# Side-chain substitutions in a minibinder against a Streptomyces regulator

The target is a helix-turn-helix transcriptional regulator from Streptomyces.

Target sequence: MATTLRFCADVLTKKAESVGDLTHHAIAQRAGVRESTISRLIAGRTVPTVATLFAVADAYGIDIDDLVTGRISRPAATALSPHHHGEKVPA

Starting binder sequence: DPADELFDRAIRRILRAFSRLYRRIKRIARRGDRGVREELRDILREIAELAPRAMRELSRFSEEQRRELKELIREIVRDLIREVRRDLRRAAAQ

Modelled complex:
Amino acid sequence: MATTLRFCADVLTKKAESVGDLTHHAIAQRAGVRESTISRLIAGRTVPTVATLFAVADAYGIDIDDLVTGRISRPAATALSPHHHGEKVPA
Amino acid sequence: DPADELFDRAIRRILRAFSRLYRRIKRIARRGDRGVREELRDILREIAELAPRAMRELSRFSEEQRRELKELIREIVRDLIREVRRDLRRAAAQ
Repeated sequence: MATTLRFCADVLTKKAESVGDLTHHAIAQRAGVRESTISRLIAGRTVPTVATLFAVADAYGIDIDDLVTGRISRPAATALSPHHHGEKVPA
Repeated sequence: DPADELFDRAIRRILRAFSRLYRRIKRIARRGDRGVREELRDILREIAELAPRAMRELSRFSEEQRRELKELIREIVRDLIREVRRDLRRAAAQ
């Protein structure tokens, strides 16, 4: 558990945007994986298989080091899906 | 923490080595020529050699860290072999 890979979704989405892939469908098509796999991965709902990790890295020419954070034992993803901090509007 | 930094570096070295092998698998498979099957079989042999080499580098880590790295290597190897076998089946069907 503590050593499961932690996927850096922002690295993938920024690289995808740079080549015009603006939807999860477009990313899935380029990487040769199911769209649902991409959606869950980017939402932080699943730990990627190694095959998925390597497929997205190959599809976009992303250095594998940039897709994986630190020791991959960070607990942050398990508690954070309900937070939308950037959408709070100060009144 | 220096111990966590060594562990992170080991994970990254393992991922880099096997990621390069994955890219080679896919580049070979995309060619679709007669040499693809023999080259993919050569890669299965390379995986068999690379995995024990990676596991020998684990002696400097704690028992817990070694277990975690071995699990990672085993997962990677299983996934790569599955990809190669899938690509071999596709090459044979052509």

Every structure and every effect on binding described here comes from a computational prediction, and none has been measured.

## Helix 3 and the surface around target Val50 and Phe54

Leu80Trp is predicted to destabilize the complex severely relative to the starting design, which is the current lead. Leu80, on binder helix 3, rests against target Phe54, whereas the tryptophan variant cannot be placed reliably on the target. The indole ring is probably too large for this space.

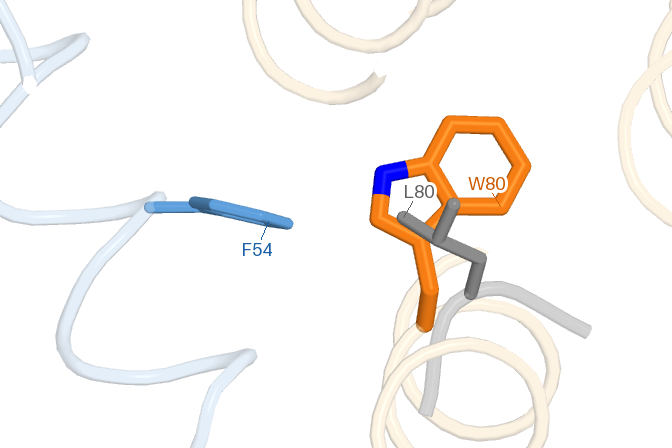
Leu80Trp overlaid on the earlier pose near target Phe54, with the old side chain gray, the new one orange and target residues blue. Only one of the repeated predictions is pictured each time, with dashes for its possible hydrogen bonds; the description keeps to bonds found in a majority of the models.

Leu72Arg underperforms the lead in silico. The leucine has no steady partner on the target, and the arginine only grazes target Thr3. The binder shifts, separating its Asp8 from target Gly70 and its Glu75 from target Val50, losses that may outweigh so marginal a contact.

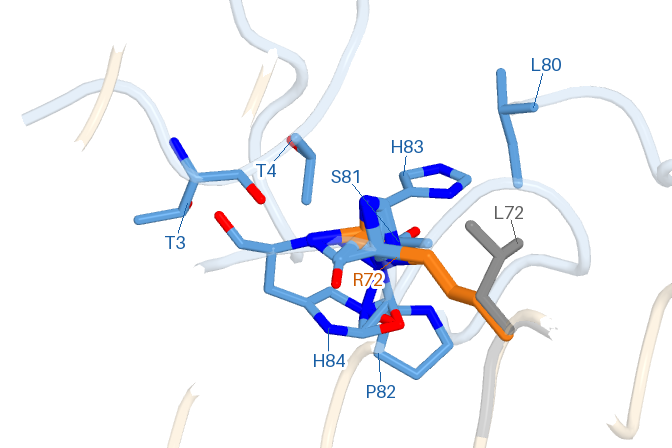
Leu72Arg near target Thr3, Thr4 and Leu80 through His84, with the old binder overlaid on the new pose.

The Ile76Lys variant is expected to be a much weaker binder. Ile76 spans target Val50 and Phe54, and with lysine no dependable binding mode emerges. Burying a charge against these nonpolar side chains would strip it of water without offering a polar partner, which likely explains the result.

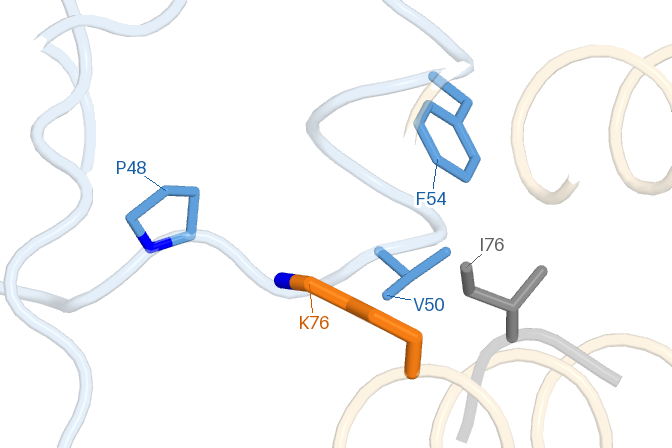
Ile76Lys with target Pro48, Val50 and Phe54.

## Helix 1 and the stretch from target Phe54 to Gly70

Arg23Asn performs about as well as the lead in silico and is not adopted. On binder helix 1, Arg23 lies against target Asp58 and hydrogen-bonds to the backbone of target Ile62. The shorter asparagine scarcely reaches Asp58, suggesting that the arginine's contacts contribute little.

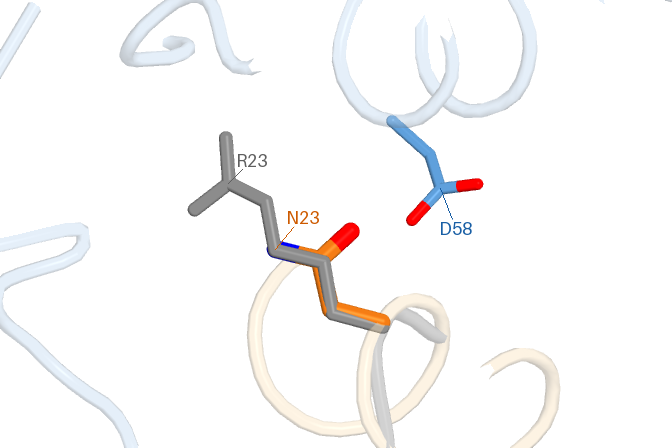
Arg23Asn beside target Asp58, with the old binder overlaid on the new pose.

Arg12Asn underperforms by a wide margin in silico. Arg12 only brushes target Asp65, Val68, Thr69 and Gly70, and asparagine keeps similarly faint contact with all but Thr69. These contacts do not explain so large an effect.

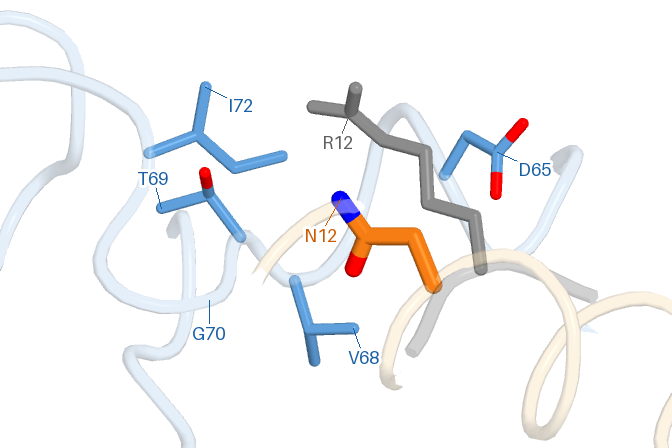
Arg12Asn with target Asp65, Val68, Thr69, Gly70 and Ile72.

Arg12Asp is predicted to destabilize the complex greatly. The arginine's light contacts give way to an uncertain placement of the whole binder. Both replacements shorten the side chain and remove its positive charge, so arginine's reach, or its attraction to target Asp65, may matter.

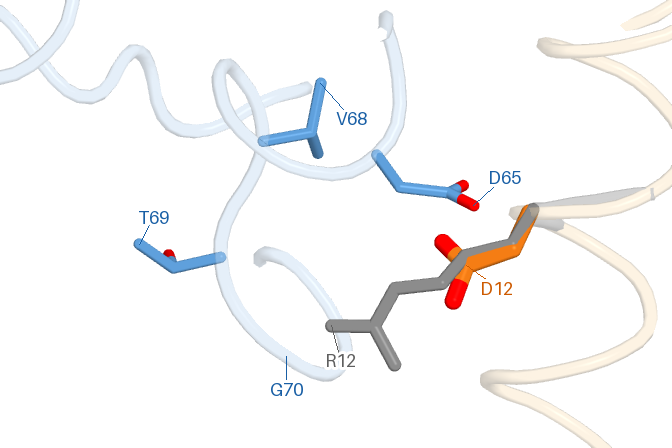
Arg12Asp overlaid on the earlier pose near target Asp65, Val68, Thr69 and Gly70.

With Tyr22Val, the design is expected to be a far weaker binder. The tyrosine covers target Phe54, Ala55 and Asp58, while the valine variant finds no convincing position. Valine is hydrophobic, but presumably too short to replace a broad aromatic ring.

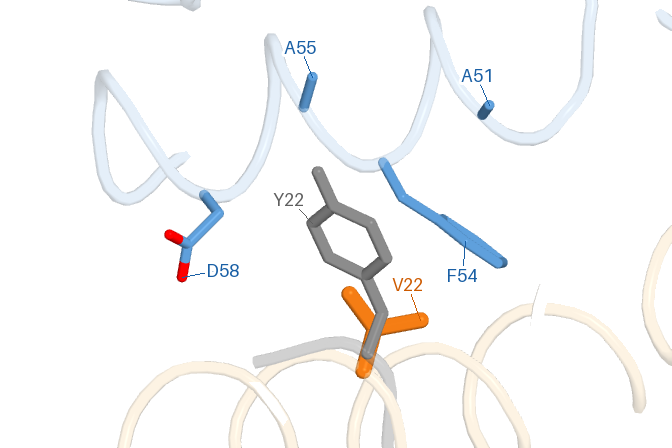
Tyr22Val with target Ala51, Phe54, Ala55 and Asp58.

## The flanks at target Leu5, Ala51 and Arg71

Ile11Phe underperforms in silico against the current lead, still the starting design. Ile11 makes no consistent target contact here, and phenylalanine reaches target Leu5. The added contact does not account for the decline, and shows that touching more of the target need not help.

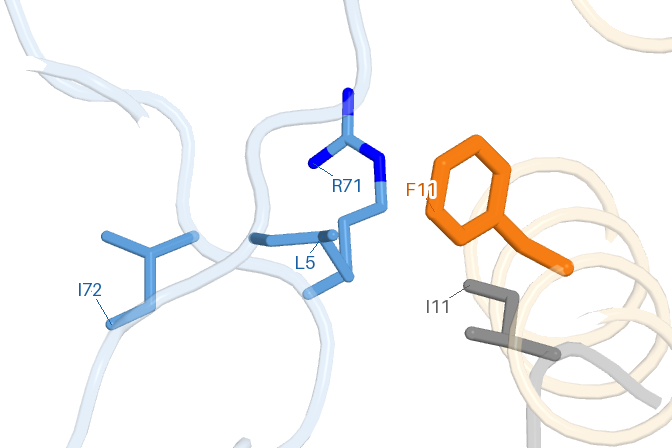
Ile11Phe with target Leu5, Arg71 and Ile72.

Asp79Lys is expected to give a weaker binder. Asp79, on helix 3, sits against target Val50 and Ala51 and hydrogen-bonds to the Ala51 backbone. Lysine keeps only the packing with Ala51. Its amine cannot accept that hydrogen bond, and its long chain apparently offers nothing in exchange.

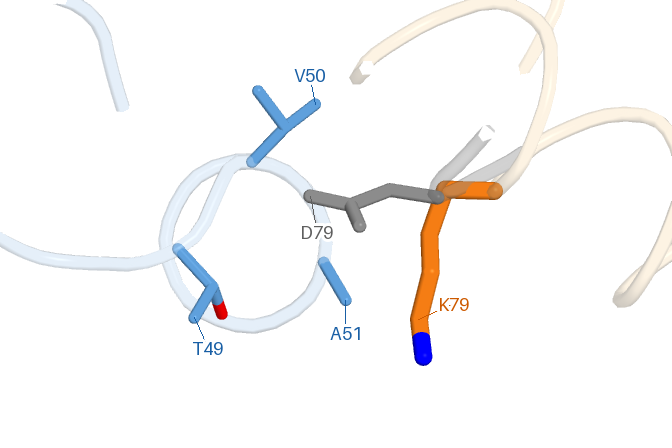
Asp79Lys with target Thr49, Val50 and Ala51.

Phe7Asp is predicted to destabilize the complex sharply. Phe7, early in helix 1, lies against target Arg71. Although aspartate could in principle pair with that arginine, the variant has no reliable docking arrangement. The ring's flat surface, perhaps through a cation–π interaction, seems more useful than an opposite charge.

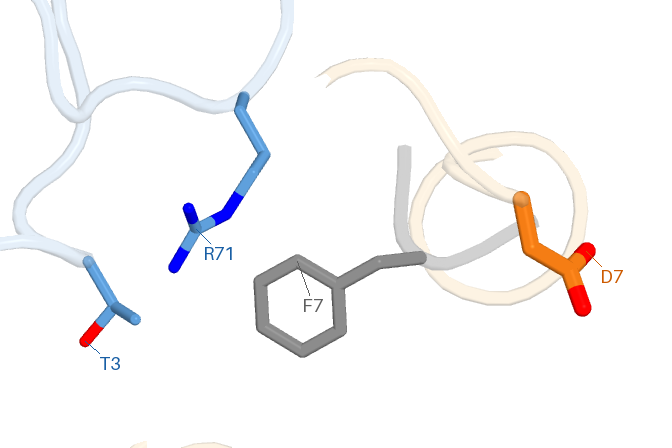
Phe7Asp overlaid on the earlier pose near target Thr3 and Arg71.

## The middle of helix 1, facing target Phe54 and Ile64

Leu15Phe underperforms heavily in silico. Leu15 nestles among target Phe54, Ile64 and Val68, and phenylalanine trades Val68 for target Leu5 and Leu53. Meanwhile binder Arg16 leaves target Ile64, and binder Arg23 loses its hydrogen bond to target Ile62. The larger ring may disturb how the helix is seated.

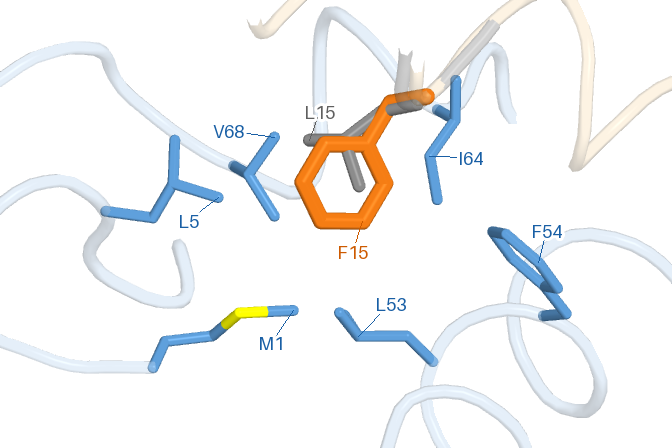
Leu15Phe with target Leu5, Leu53, Phe54, Ile64 and Val68.

The Tyr22Thr variant is expected to be a much weaker binder. Of the tyrosine's partners, threonine retains only target Phe54. Binder Glu75 gains a hydrogen bond to the target Val50 backbone, but binder Arg30, Asp79 and Leu80 respectively lose their salt bridge to target Asp58, hydrogen bond to Ala51 and packing on Phe54. Together with Tyr22Val, this suggests that a small branched residue is insufficient, with or without a hydroxyl.

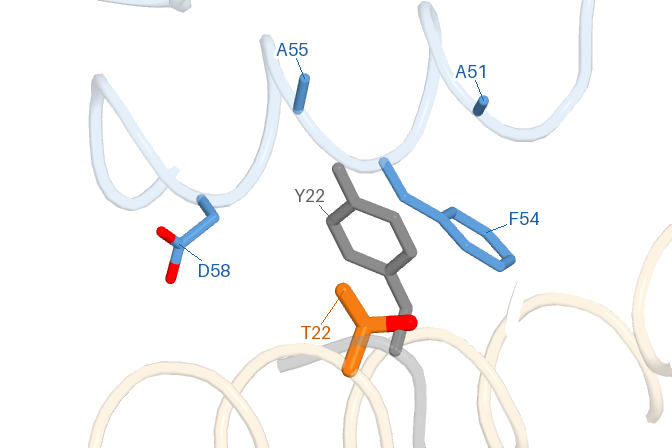
Tyr22Thr with target Ala51, Phe54, Ala55 and Asp58.

Ser19Phe outperforms the starting design in silico and becomes the current lead. Serine touches target Phe54 and Ile64, and phenylalanine keeps both while extending to target Ala57 and Asp58, probably filling space left open. Binder Glu75 gains a hydrogen bond to the target Val50 backbone. Binder Arg16 and Arg23 give up the same contacts as in Leu15Phe, so those losses alone are unlikely to explain that earlier result.

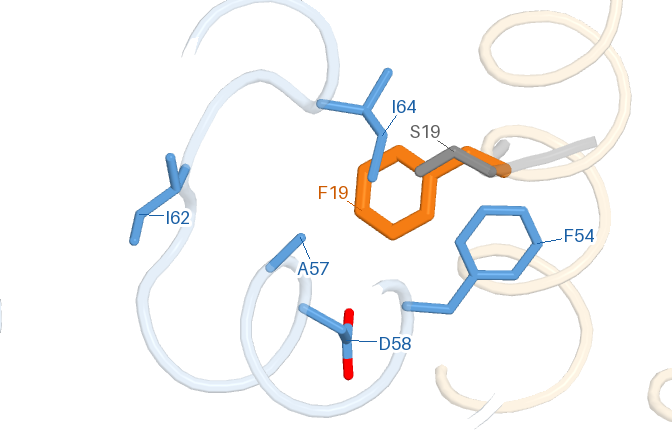
Ser19Phe with target Phe54, Ala57, Asp58, Ile62 and Ile64.

## Helix 3 at target Pro48 to Ala51

Glu75Tyr, added to the Ser19Phe lead, is predicted to destabilize the complex. Tyrosine still contacts target Val50 and adds target Leu80, but the backbone hydrogen bond moves from Val50 to target Pro48. Binder Asp8, Arg12 and Asp79 gain interactions with target Arg71, Asp65 and Val50, respectively, while binder Leu15, Tyr22 and Asp79 lose packing on target Phe54, Asp58 and Ala51. The central packing may be worth more than the gains.

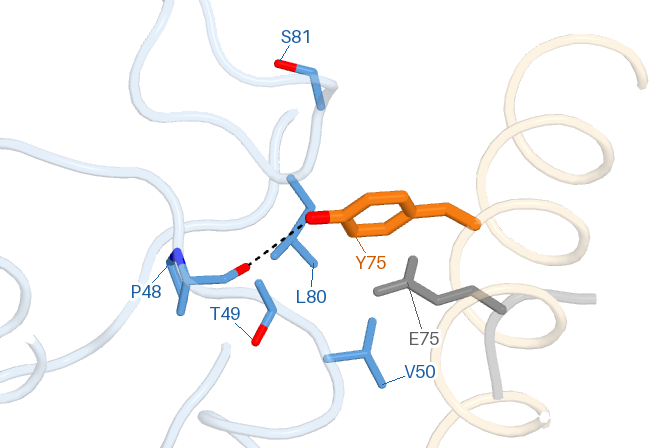
Glu75Tyr with target Pro48, Thr49, Val50, Leu80 and Ser81.

Asp79Val is predicted to stabilize the complex and joins Ser19Phe in the current lead. In the preceding lead, aspartate touches target Ala51 and hydrogen-bonds to its backbone. Valine forfeits the bond but fits against both Ala51 and target Val50. Binder Arg12 also loses a hydrogen bond to target Val68, and binder Phe18 and Tyr22 loosen from target Phe54 and Ala55, respectively. Even so, a compact nonpolar group appears to suit this patch better than charged aspartate or lysine.

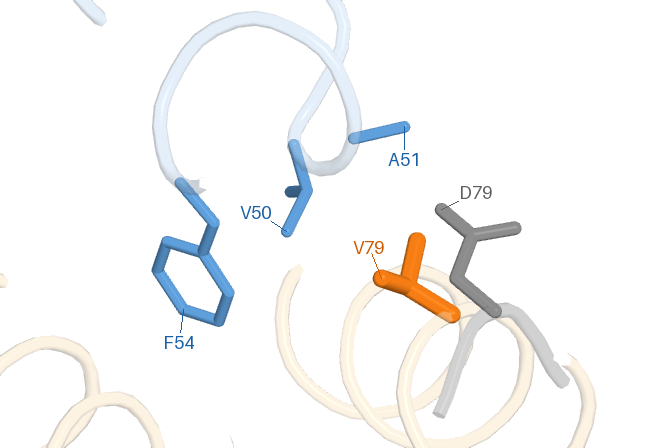
Asp79Val with target Val50, Ala51 and Phe54.

## Helix 1 beside target Asp58 and Phe54

Lys26Arg roughly matches the lead in silico and is not carried forward. Both side chains lie against target Asp58, and arginine adds a salt bridge, while binder Arg12 regains its hydrogen bond to target Val68. Competition from water may leave these polar interactions with little net value.

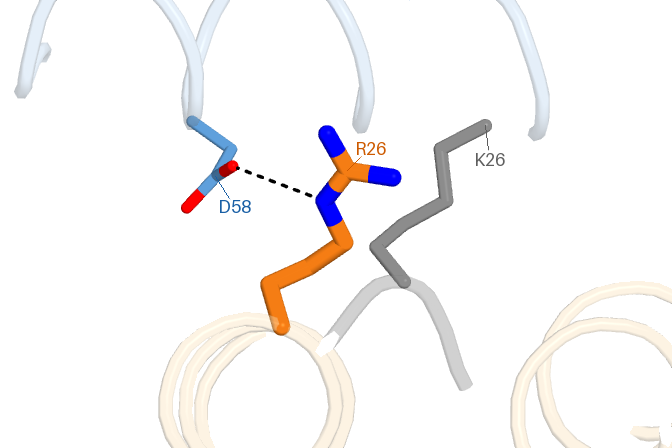
Lys26Arg beside target Asp58.

Phe18Ile is expected to make a far weaker binder. In the lead, Phe18 only skims target Phe54. Isoleucine engages it more fully, but binder Ile76 loses its own contact with that ring. Phe18 may therefore act indirectly, helping to arrange helices 1 and 3 around target Phe54.

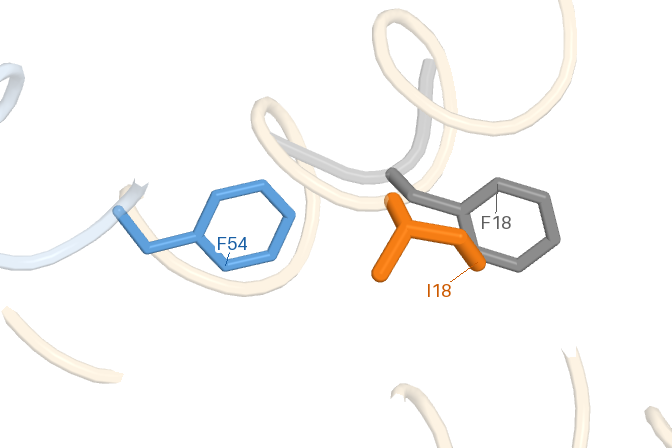
Phe18Ile beside target Phe54.

## The interface as a whole

The best design is Ser19Phe + Asp79Val, which is expected to be a much stronger binder than the starting design and has a confidently predicted interface.

Final binder sequence: DPADELFDRAIRRILRAFFRLYRRIKRIARRGDRGVREELRDILREIAELAPRAMRELSRFSEEQRRELKELIREIVRVLIREVRRDLRRAAAQ

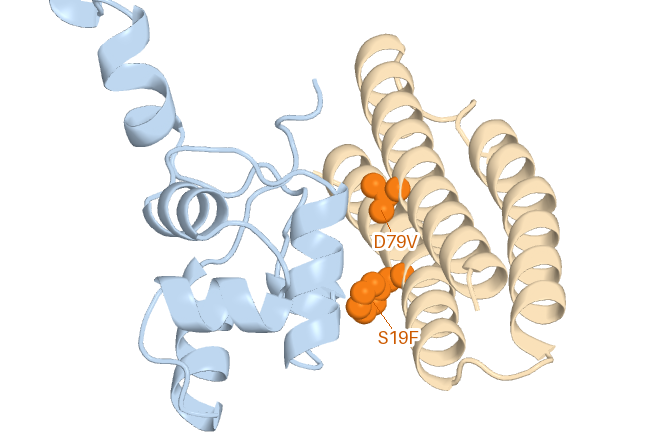
The final complex, with the target pale blue, the binder pale orange and the Ser19Phe + Asp79Val side chains as orange spheres.

The predictions favor a closely fitted hydrophobic surface around target Phe54. On binder helix 1, that means leucine at 15 and aromatic rings at 19 and 22, extending toward target Asp58. On helix 3, it means compact nonpolar residues, with Ile76 against target Val50 and Phe54, and Val79 against target Val50 and Ala51. Around this core, binder Arg16 forms a salt bridge with target Asp65, and binder Glu75 hydrogen-bonds to the target Val50 backbone. The predictions also favor keeping binder Phe7, Arg12, Phe18 and Leu80, although none is a prominent contact in the final model.

The binder changes to avoid are larger aromatics at 11, 15, 75 and 80, positive charges at 72, 76 and 79, and small branched residues at 22. Altering polar contacts at 23 and 26 makes little predicted difference, whereas the computed gains come from nonpolar side chains sized to the surface they cover.